Client: An arginine sits on a target helix beside a run of acidic residues, and my minibinder is modelled across both. The target is a bacterial reactive intermediate/imine deaminase: MKTIFTENAPAPVGPYAQAILTTNTNLLFCSGQLGIVRGQSSLVSQDVDKQAGQIFRNIEAVIEAAGCSAENIIKVNIFLTDLNDFAAVNKIFSDFFENHKPARSTVEVSRLPMDAKIEIECIAETS

The starting binder has 83 residues: GWRNLSEDTVREMILEKAAELGYPNIEVSNISAKFLPLLDFHRVSADAIDLDNGHRLRILGKIIRLDDGKTLEILMAVHDLDQ

Folding the sequences together gives this model.
């Protein structure tokens, strides 16, 4: 397996990698992202829209470091602290993926790290 | 304007960043920069040839505006397709 790291996304703050690339199955497993700008320790905003936007910027940086683009993402998990935010997140999701439609799960959770409103993780397939 | 960056601007940003990443002598082609309106960045891709060794390169990245609303930054990765 290969450990993926880029300075263009937030560095891990614990015992995990930004993503892991399998060697025999061409799958990229990405850690969940919060709306934090690389090099900073706080959320970009309390607004779910701005958190989601920053999350997708972080995800794109991580997958690009593995040679993938948004079209290579096959599965997305969205964790929200309030499902009423789903419609707003959907607009940003659609902007990021354009015509690509990955498999997706969206659930409400009690809490997220740093009291974030949203966390997103994904799995990609390398070409 | 910001929503419509010229290819020349994108090319110069790619060349400058590539040099920082260890690719100072490249020929860039097939530059694409697509603006994502709600995310407010340009998704960037390009092909390149490393003129030092003849290797084909693939460039993937994005151009963002910094907090001052005027300064642009490119965040990208370079992949050597021949390594």
């Amino acid at each position: 397996m290969k450990t993926i790291f880029t300075e263009n996304a937030p560095a891990p703050v614990g015992p995990y990698a930004q993503a892991i690339l399998t060697t025999n199955t061409n799958l990229l497993f990405c850690s969940g992202q919060l709306g934090i700008v690389r090099g900073q320790s706080s959320l970009v905003s309390q607004d779910v829209d701005k958190q989601a936007g920053q999350i997708f910027r972080n995800i794109e940086a991580v997958i690009e470091a593995a040679g993938c683009s948004a079209e290579n993402i096959i599965k997305v998990n969205i964790f929200l602290t309030d499902l009423n935010d789903f419609a707003a997140v959907n607009k940003i999701f659609s902007d990021f993926f354009e015509n690509h439609k990955p498999a997706r799960s969206t659930v409400e959770v009690s809490r997220l790290p740093m009291d974030a409103k949203i966390e997103i993780e994904c799995i990609a397939e390398t070409s | 304007g910001w929503r419509n960056l010229s290819e020349d601007t994108v090319r110069e940003m790619i060349l400058e960043k590539a040099a920082e990443l260890g690719y100072p002598n490249i020929e860039v082609s097939n530059i694409s920069a697509k603006f994502l309106p709600l995310l407010d960045f340009h998704r960037v891709s390009a092909d390149a040839i490393d003129l030092d060794n003849g290797h084909r390169l693939r460039i993937l990245g994005k151009i963002i505006r910094l907090d001052d609303g005027k300064t642009l930054e490119i965040l990208m990765a370079v992949h050597d397709l021949d390594q």

Consultant: That arginine is the target's R57, and the acids include E60, E64, D95 and E98. The binder meets them with its strands and a loop. Every structure and outcome here comes from computation, not experiment.

Client: The first step pairs P37Y in the binder's loop with R43G in strand 3. What happens?

Consultant: The pair is predicted to be very harmful, leaving no reliable pose. P37 rested on the target's D95, while R43 formed salt bridges with E60 and E98 and hydrogen-bonded to the F96 backbone. Losing that arginine is a plausible cause, though the swaps are not tested separately.

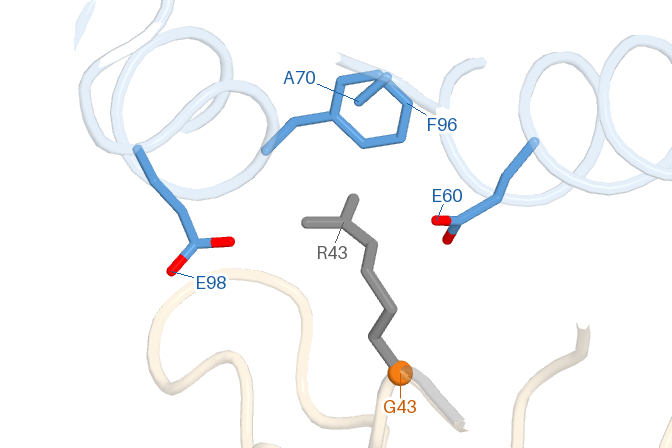
R43G is laid onto the earlier pose, with the old side chain gray, the new residue orange, and target E60, A70, F96 and E98 blue. In every panel, a dashed line is a polar contact in that particular model; a bond that most other predictions lack is treated as absent in the text.

Client: What about G61K, in strand 4?

Consultant: It is predicted to be very harmful. The glycine's backbone hydrogen-bonded to target E64, which lysine only grazes. Binder A77 gains contact with E64, but binder D40 loses its backbone bond to target R57. A side chain here probably keeps the strand from lying close.

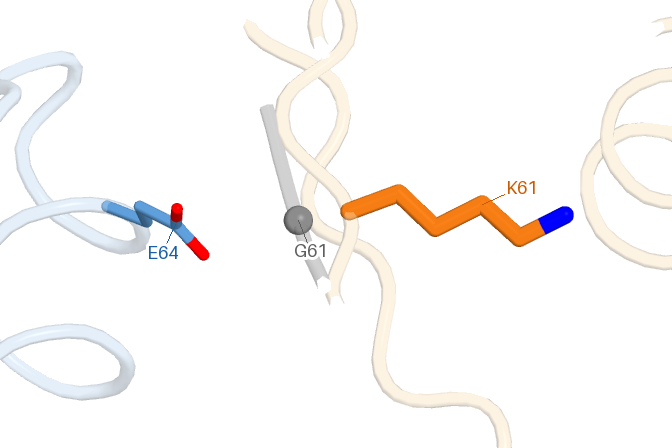
G61K is shown with target E64.

Client: And L36R, in strand 2?

Consultant: That swap is predicted to be harmless, with no real gain, so leucine stays. Arginine keeps the packing on target E98, forms salt bridges with D95 and E98, and bonds to the D95 backbone. Binder K34 loses its own hold on E98, so the changes may cancel.

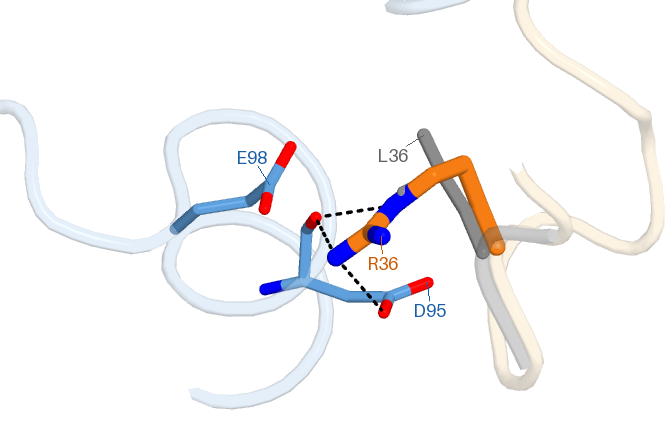
L36R is shown with target D95 and E98.

Client: How does H79W fare in strand 5?

Consultant: Tryptophan is predicted to be harmful. It still lies against target A65, A66 and G67, but lacks histidine's hydrogen bonds to the E64 and G67 backbone. Binder F41 and R43 also stop packing on target E60. New contacts from binder L60 and A77 apparently cannot compensate.

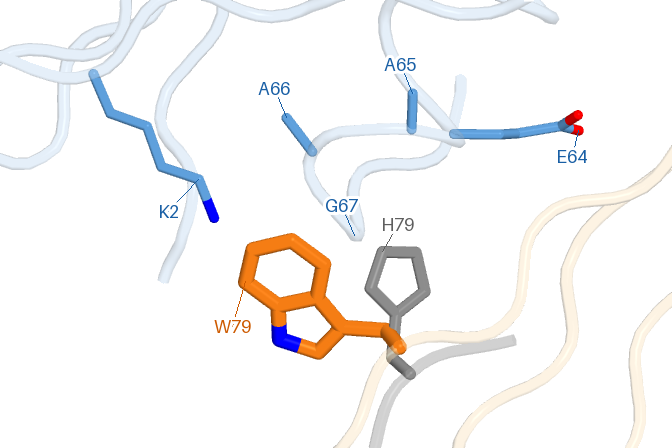
H79W appears beside target K2, E64, A65, A66 and G67.

Client: Suppose L39F in the loop comes with F41D in strand 3?

Consultant: Together they are predicted to be harmful. F39 adds packing on target F56 and R57 but drops the backbone bond to D95. D41 trades aromatic packing on target R57 and E60 for a salt bridge to R57. Binder L36, P37 and D40 lose contacts too, and either swap could be responsible.

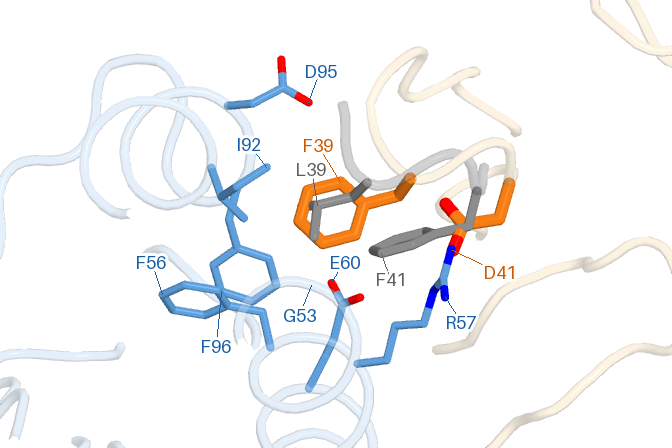
L39F and F41D appear with target G53, F56, R57, E60, I92, D95 and F96.

Client: What does L39V do alone?

Consultant: This step is predicted to be helpful and becomes the best design so far. Valine gives up leucine's packing on target G53, I92, D95 and F96 but keeps the backbone bonds to R57 and D95. Binder F41 now reaches target F96, suggesting that a smaller neighbour lets the ring settle in.

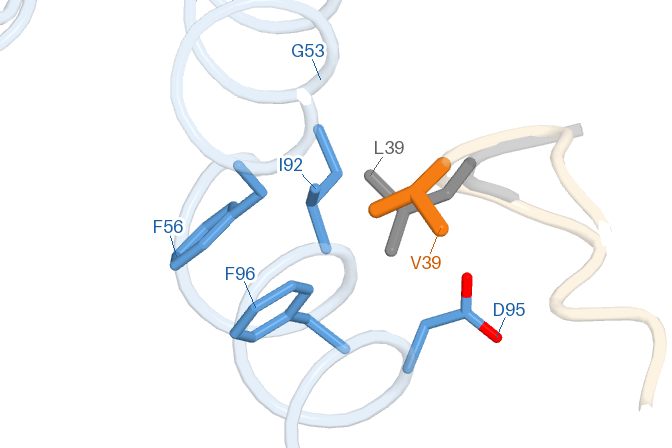
L39V is shown with target G53, F56, I92, D95 and F96.

Client: With V39 in place, what about L36G in strand 2 and E73R in strand 5?

Consultant: The combination is predicted to be very harmful, and the binder's placement becomes uncertain. Glycine removes the side chain that touched target E98, while arginine replaces the acid that paired with target R38. A looser strand or charge repulsion could each contribute.

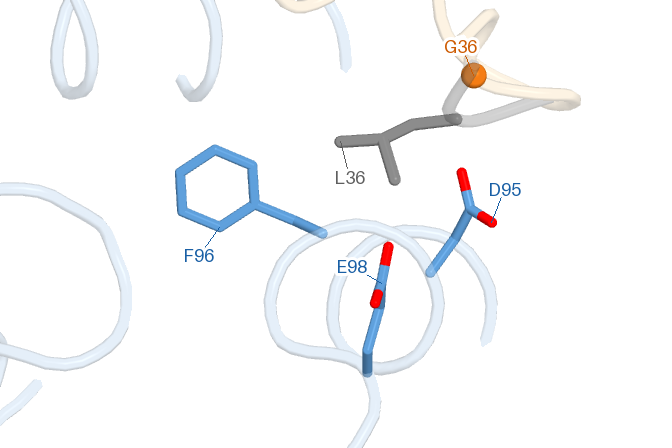
L36G appears with target D95, F96 and E98.

Client: And L36Y together with V39I?

Consultant: These are predicted to be very harmful. Tyrosine adds packing on target D95 and a hydrogen bond to E98, and isoleucine adds packing on G53, D95 and F96. However, binder K34 and P37 lose packing, and G61 loses its backbone bond to target E64. The added bulk may shift the sheet, but neither swap can be singled out.

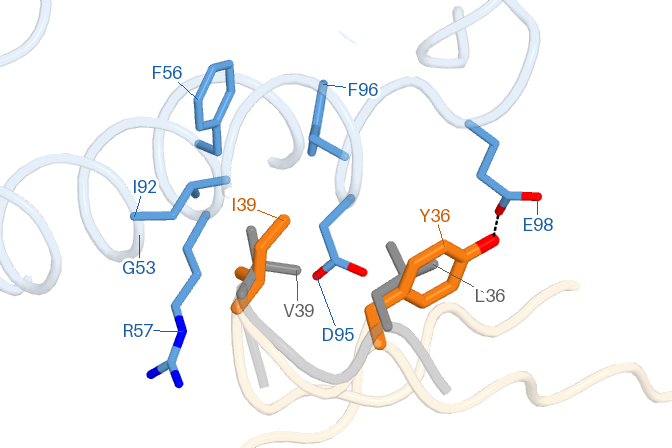
V39I and L36Y appear with target G53, F56, R57, I92, D95, F96 and E98.

Client: What if K62E reverses a charge in strand 4?

Consultant: The reversal is predicted to be very harmful, with no dependable pose. Lysine lay along target R57 and E60 and hydrogen-bonded to the R57 backbone. Glutamate is probably repelled by the target's E60 and E64.

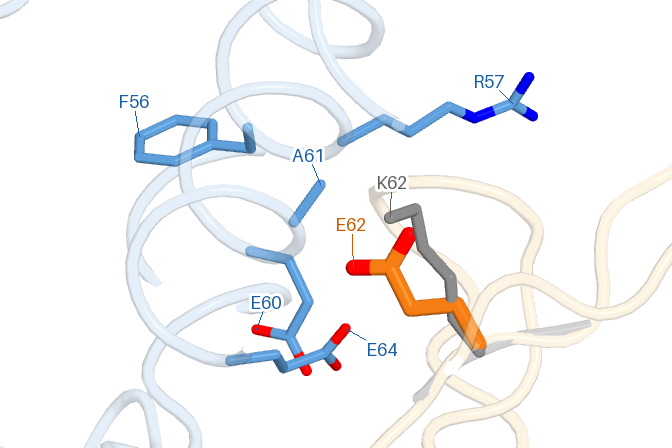
K62E is laid onto the earlier pose beside target F56, R57, E60, A61 and E64.

Client: How about E16A in helix 1 with L36H in strand 2?

Consultant: This pair is predicted to be helpful, and both carry forward. Histidine keeps leucine's packing on target E98 and adds hydrogen bonds to E98 and the D95 backbone. Binder L38 gains contact with target I92, and V39 with F56 and D95, although binder D40 loses its bond to R57 and H79 leaves A66. Position 16 has no lasting target contact either way, so histidine is the likelier contributor, but that is unproven.

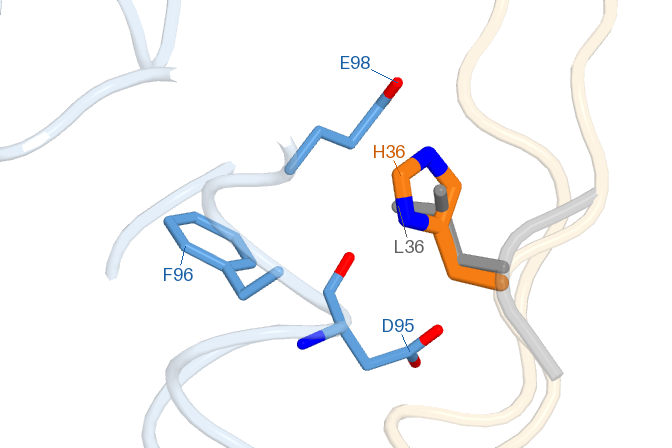
L36H is shown with target D95, F96 and E98.

Client: Back in strand 4, what does K62M do?

Consultant: Methionine is predicted to be very helpful and joins the best design so far. It gives up lysine's bond to the target's R57 backbone, keeps the packing on R57 and E60, and adds A61. This patch seems to suit an uncharged chain lying against alanine and the carbon stems of its charged neighbours.

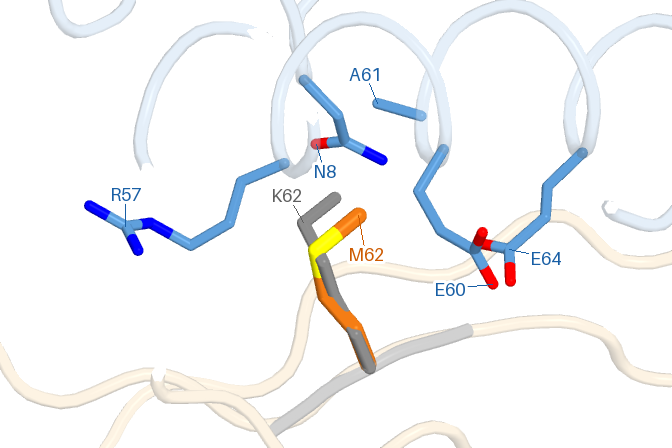
K62M appears beside target N8, R57, E60, A61 and E64.

Client: What about L38K in the loop plus G61R in strand 4?

Consultant: That step is predicted to be very harmful. K38 keeps leucine's contacts with target I92 and D95 but loses K91, a like charge. R61 forfeits the backbone bond to target E64, while binder A77 gains contact there. This echoes G61K and casts suspicion on position 61, without clearing L38K.

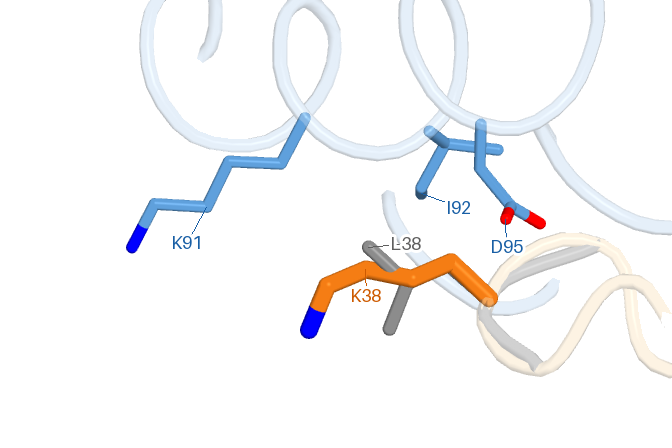
L38K is shown with target K91, I92 and D95.

Client: And K34R in strand 2 with R43E in strand 3?

Consultant: They are predicted to be very harmful, and no trustworthy pose emerges. Both original residues formed salt bridges with target E98, and R43 also paired with E60. K34R preserves the charge, so an acid at 43 facing those glutamates is the likelier problem.

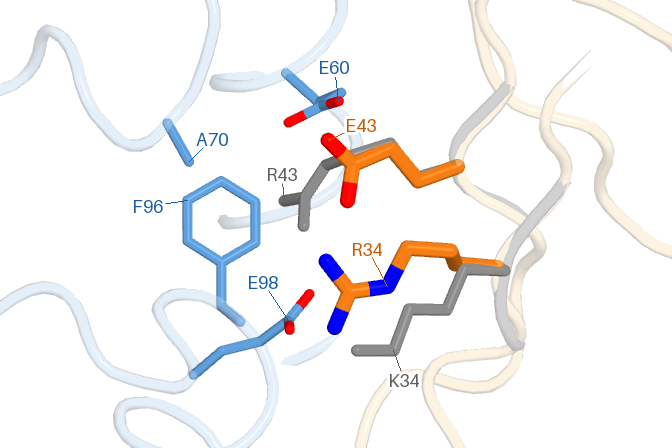
R43E and K34R are laid onto the earlier pose near target E60, A70, F96 and E98.

Client: What comes of D40E, in strand 3?

Consultant: It is predicted to be harmless but no improvement, so aspartate stays. D40 only brushed target R57, whereas the longer glutamate forms a salt bridge with target K50. The contacts do not explain why this brings no gain.

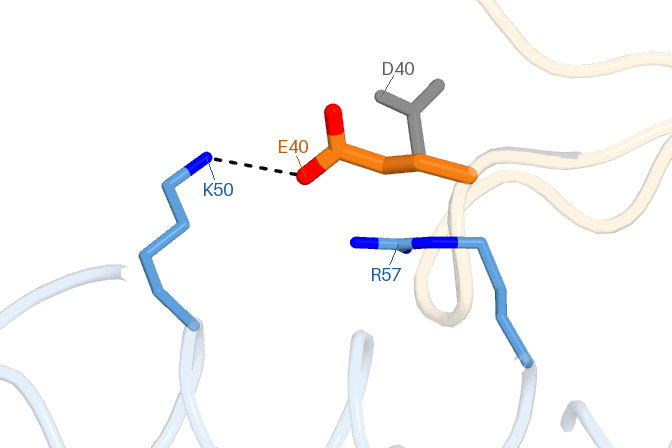
D40E appears with target K50 and R57.

Client: How does M62R fare in strand 4?

Consultant: Arginine here is predicted to be very harmful. It keeps contact with target E60 and A61 and gains a salt bridge to E64, but leaves R57. Binder V39 loses packing on target D95, and binder M76 its backbone bond to target N8. With lysine and glutamate also trailing methionine, charge of either sign seems a poorer fit.

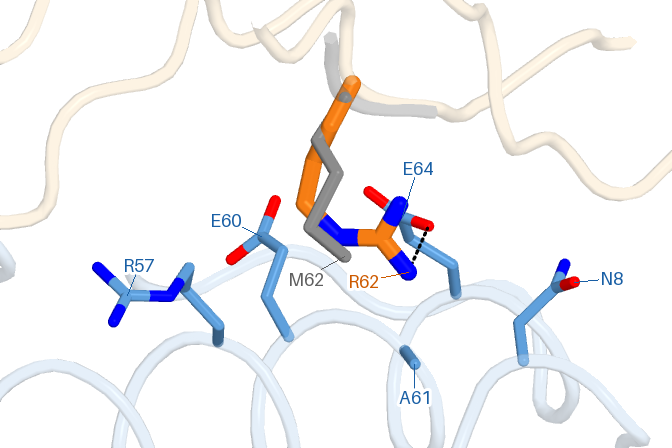
M62R is shown with target N8, R57, E60, A61 and E64.

Client: And P37K, in the loop?

Consultant: The swap is predicted to be harmless, leaving things about level, and is not kept. Proline and lysine both merely skim target D95, which may be why it matters little.

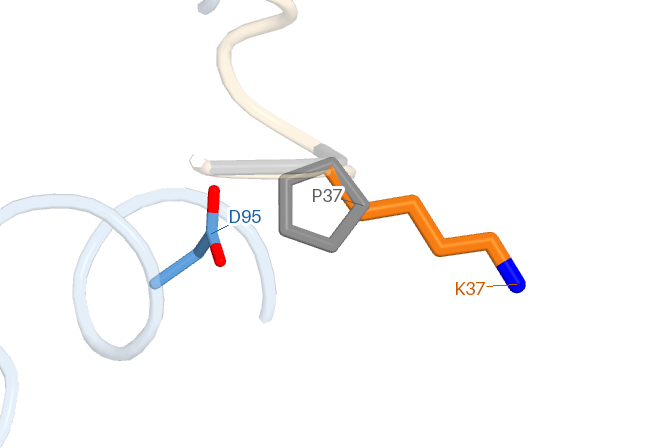
P37K appears beside target D95.

Client: Which design comes out best overall?

Consultant: The one carrying E16A, L36H, L39V and K62M. It is predicted to bind far better than the start, and its interface is modelled with confidence. Its sequence is: GWRNLSEDTVREMILAKAAELGYPNIEVSNISAKFHPLVDFHRVSADAIDLDNGHRLRILGMIIRLDDGKTLEILMAVHDLDQ

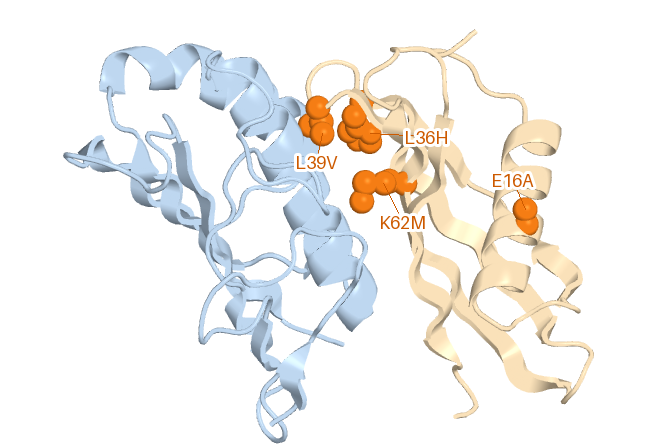
The whole final complex shows the target in pale blue and the binder in pale orange, with side chains that differ from the start as orange spheres.

Client: So what does this target want from a binder?

Consultant: The predictions favor positive side chains at binder positions 34 and 43, facing target E98 and, for R43, E60. They favor methionine at 62, against target R57, E60 and A61, and a compact valine at 39, flanked by hydrophobic L38 and F41. Glycine at 61 and histidine at 79 preserve hydrogen bonds around target E64. Histidine at 36 and glutamate at 73 look well matched to target E98 and R38, though that evidence comes from paired swaps.

The predictions argue against long side chains at binder position 61, charge at 62, tryptophan at 79 and, less certainly, extra bulk at 39 or replacing R43. An added salt bridge is not enough to bring a predicted gain here, so weigh each new contact against the packing and backbone bonds it displaces.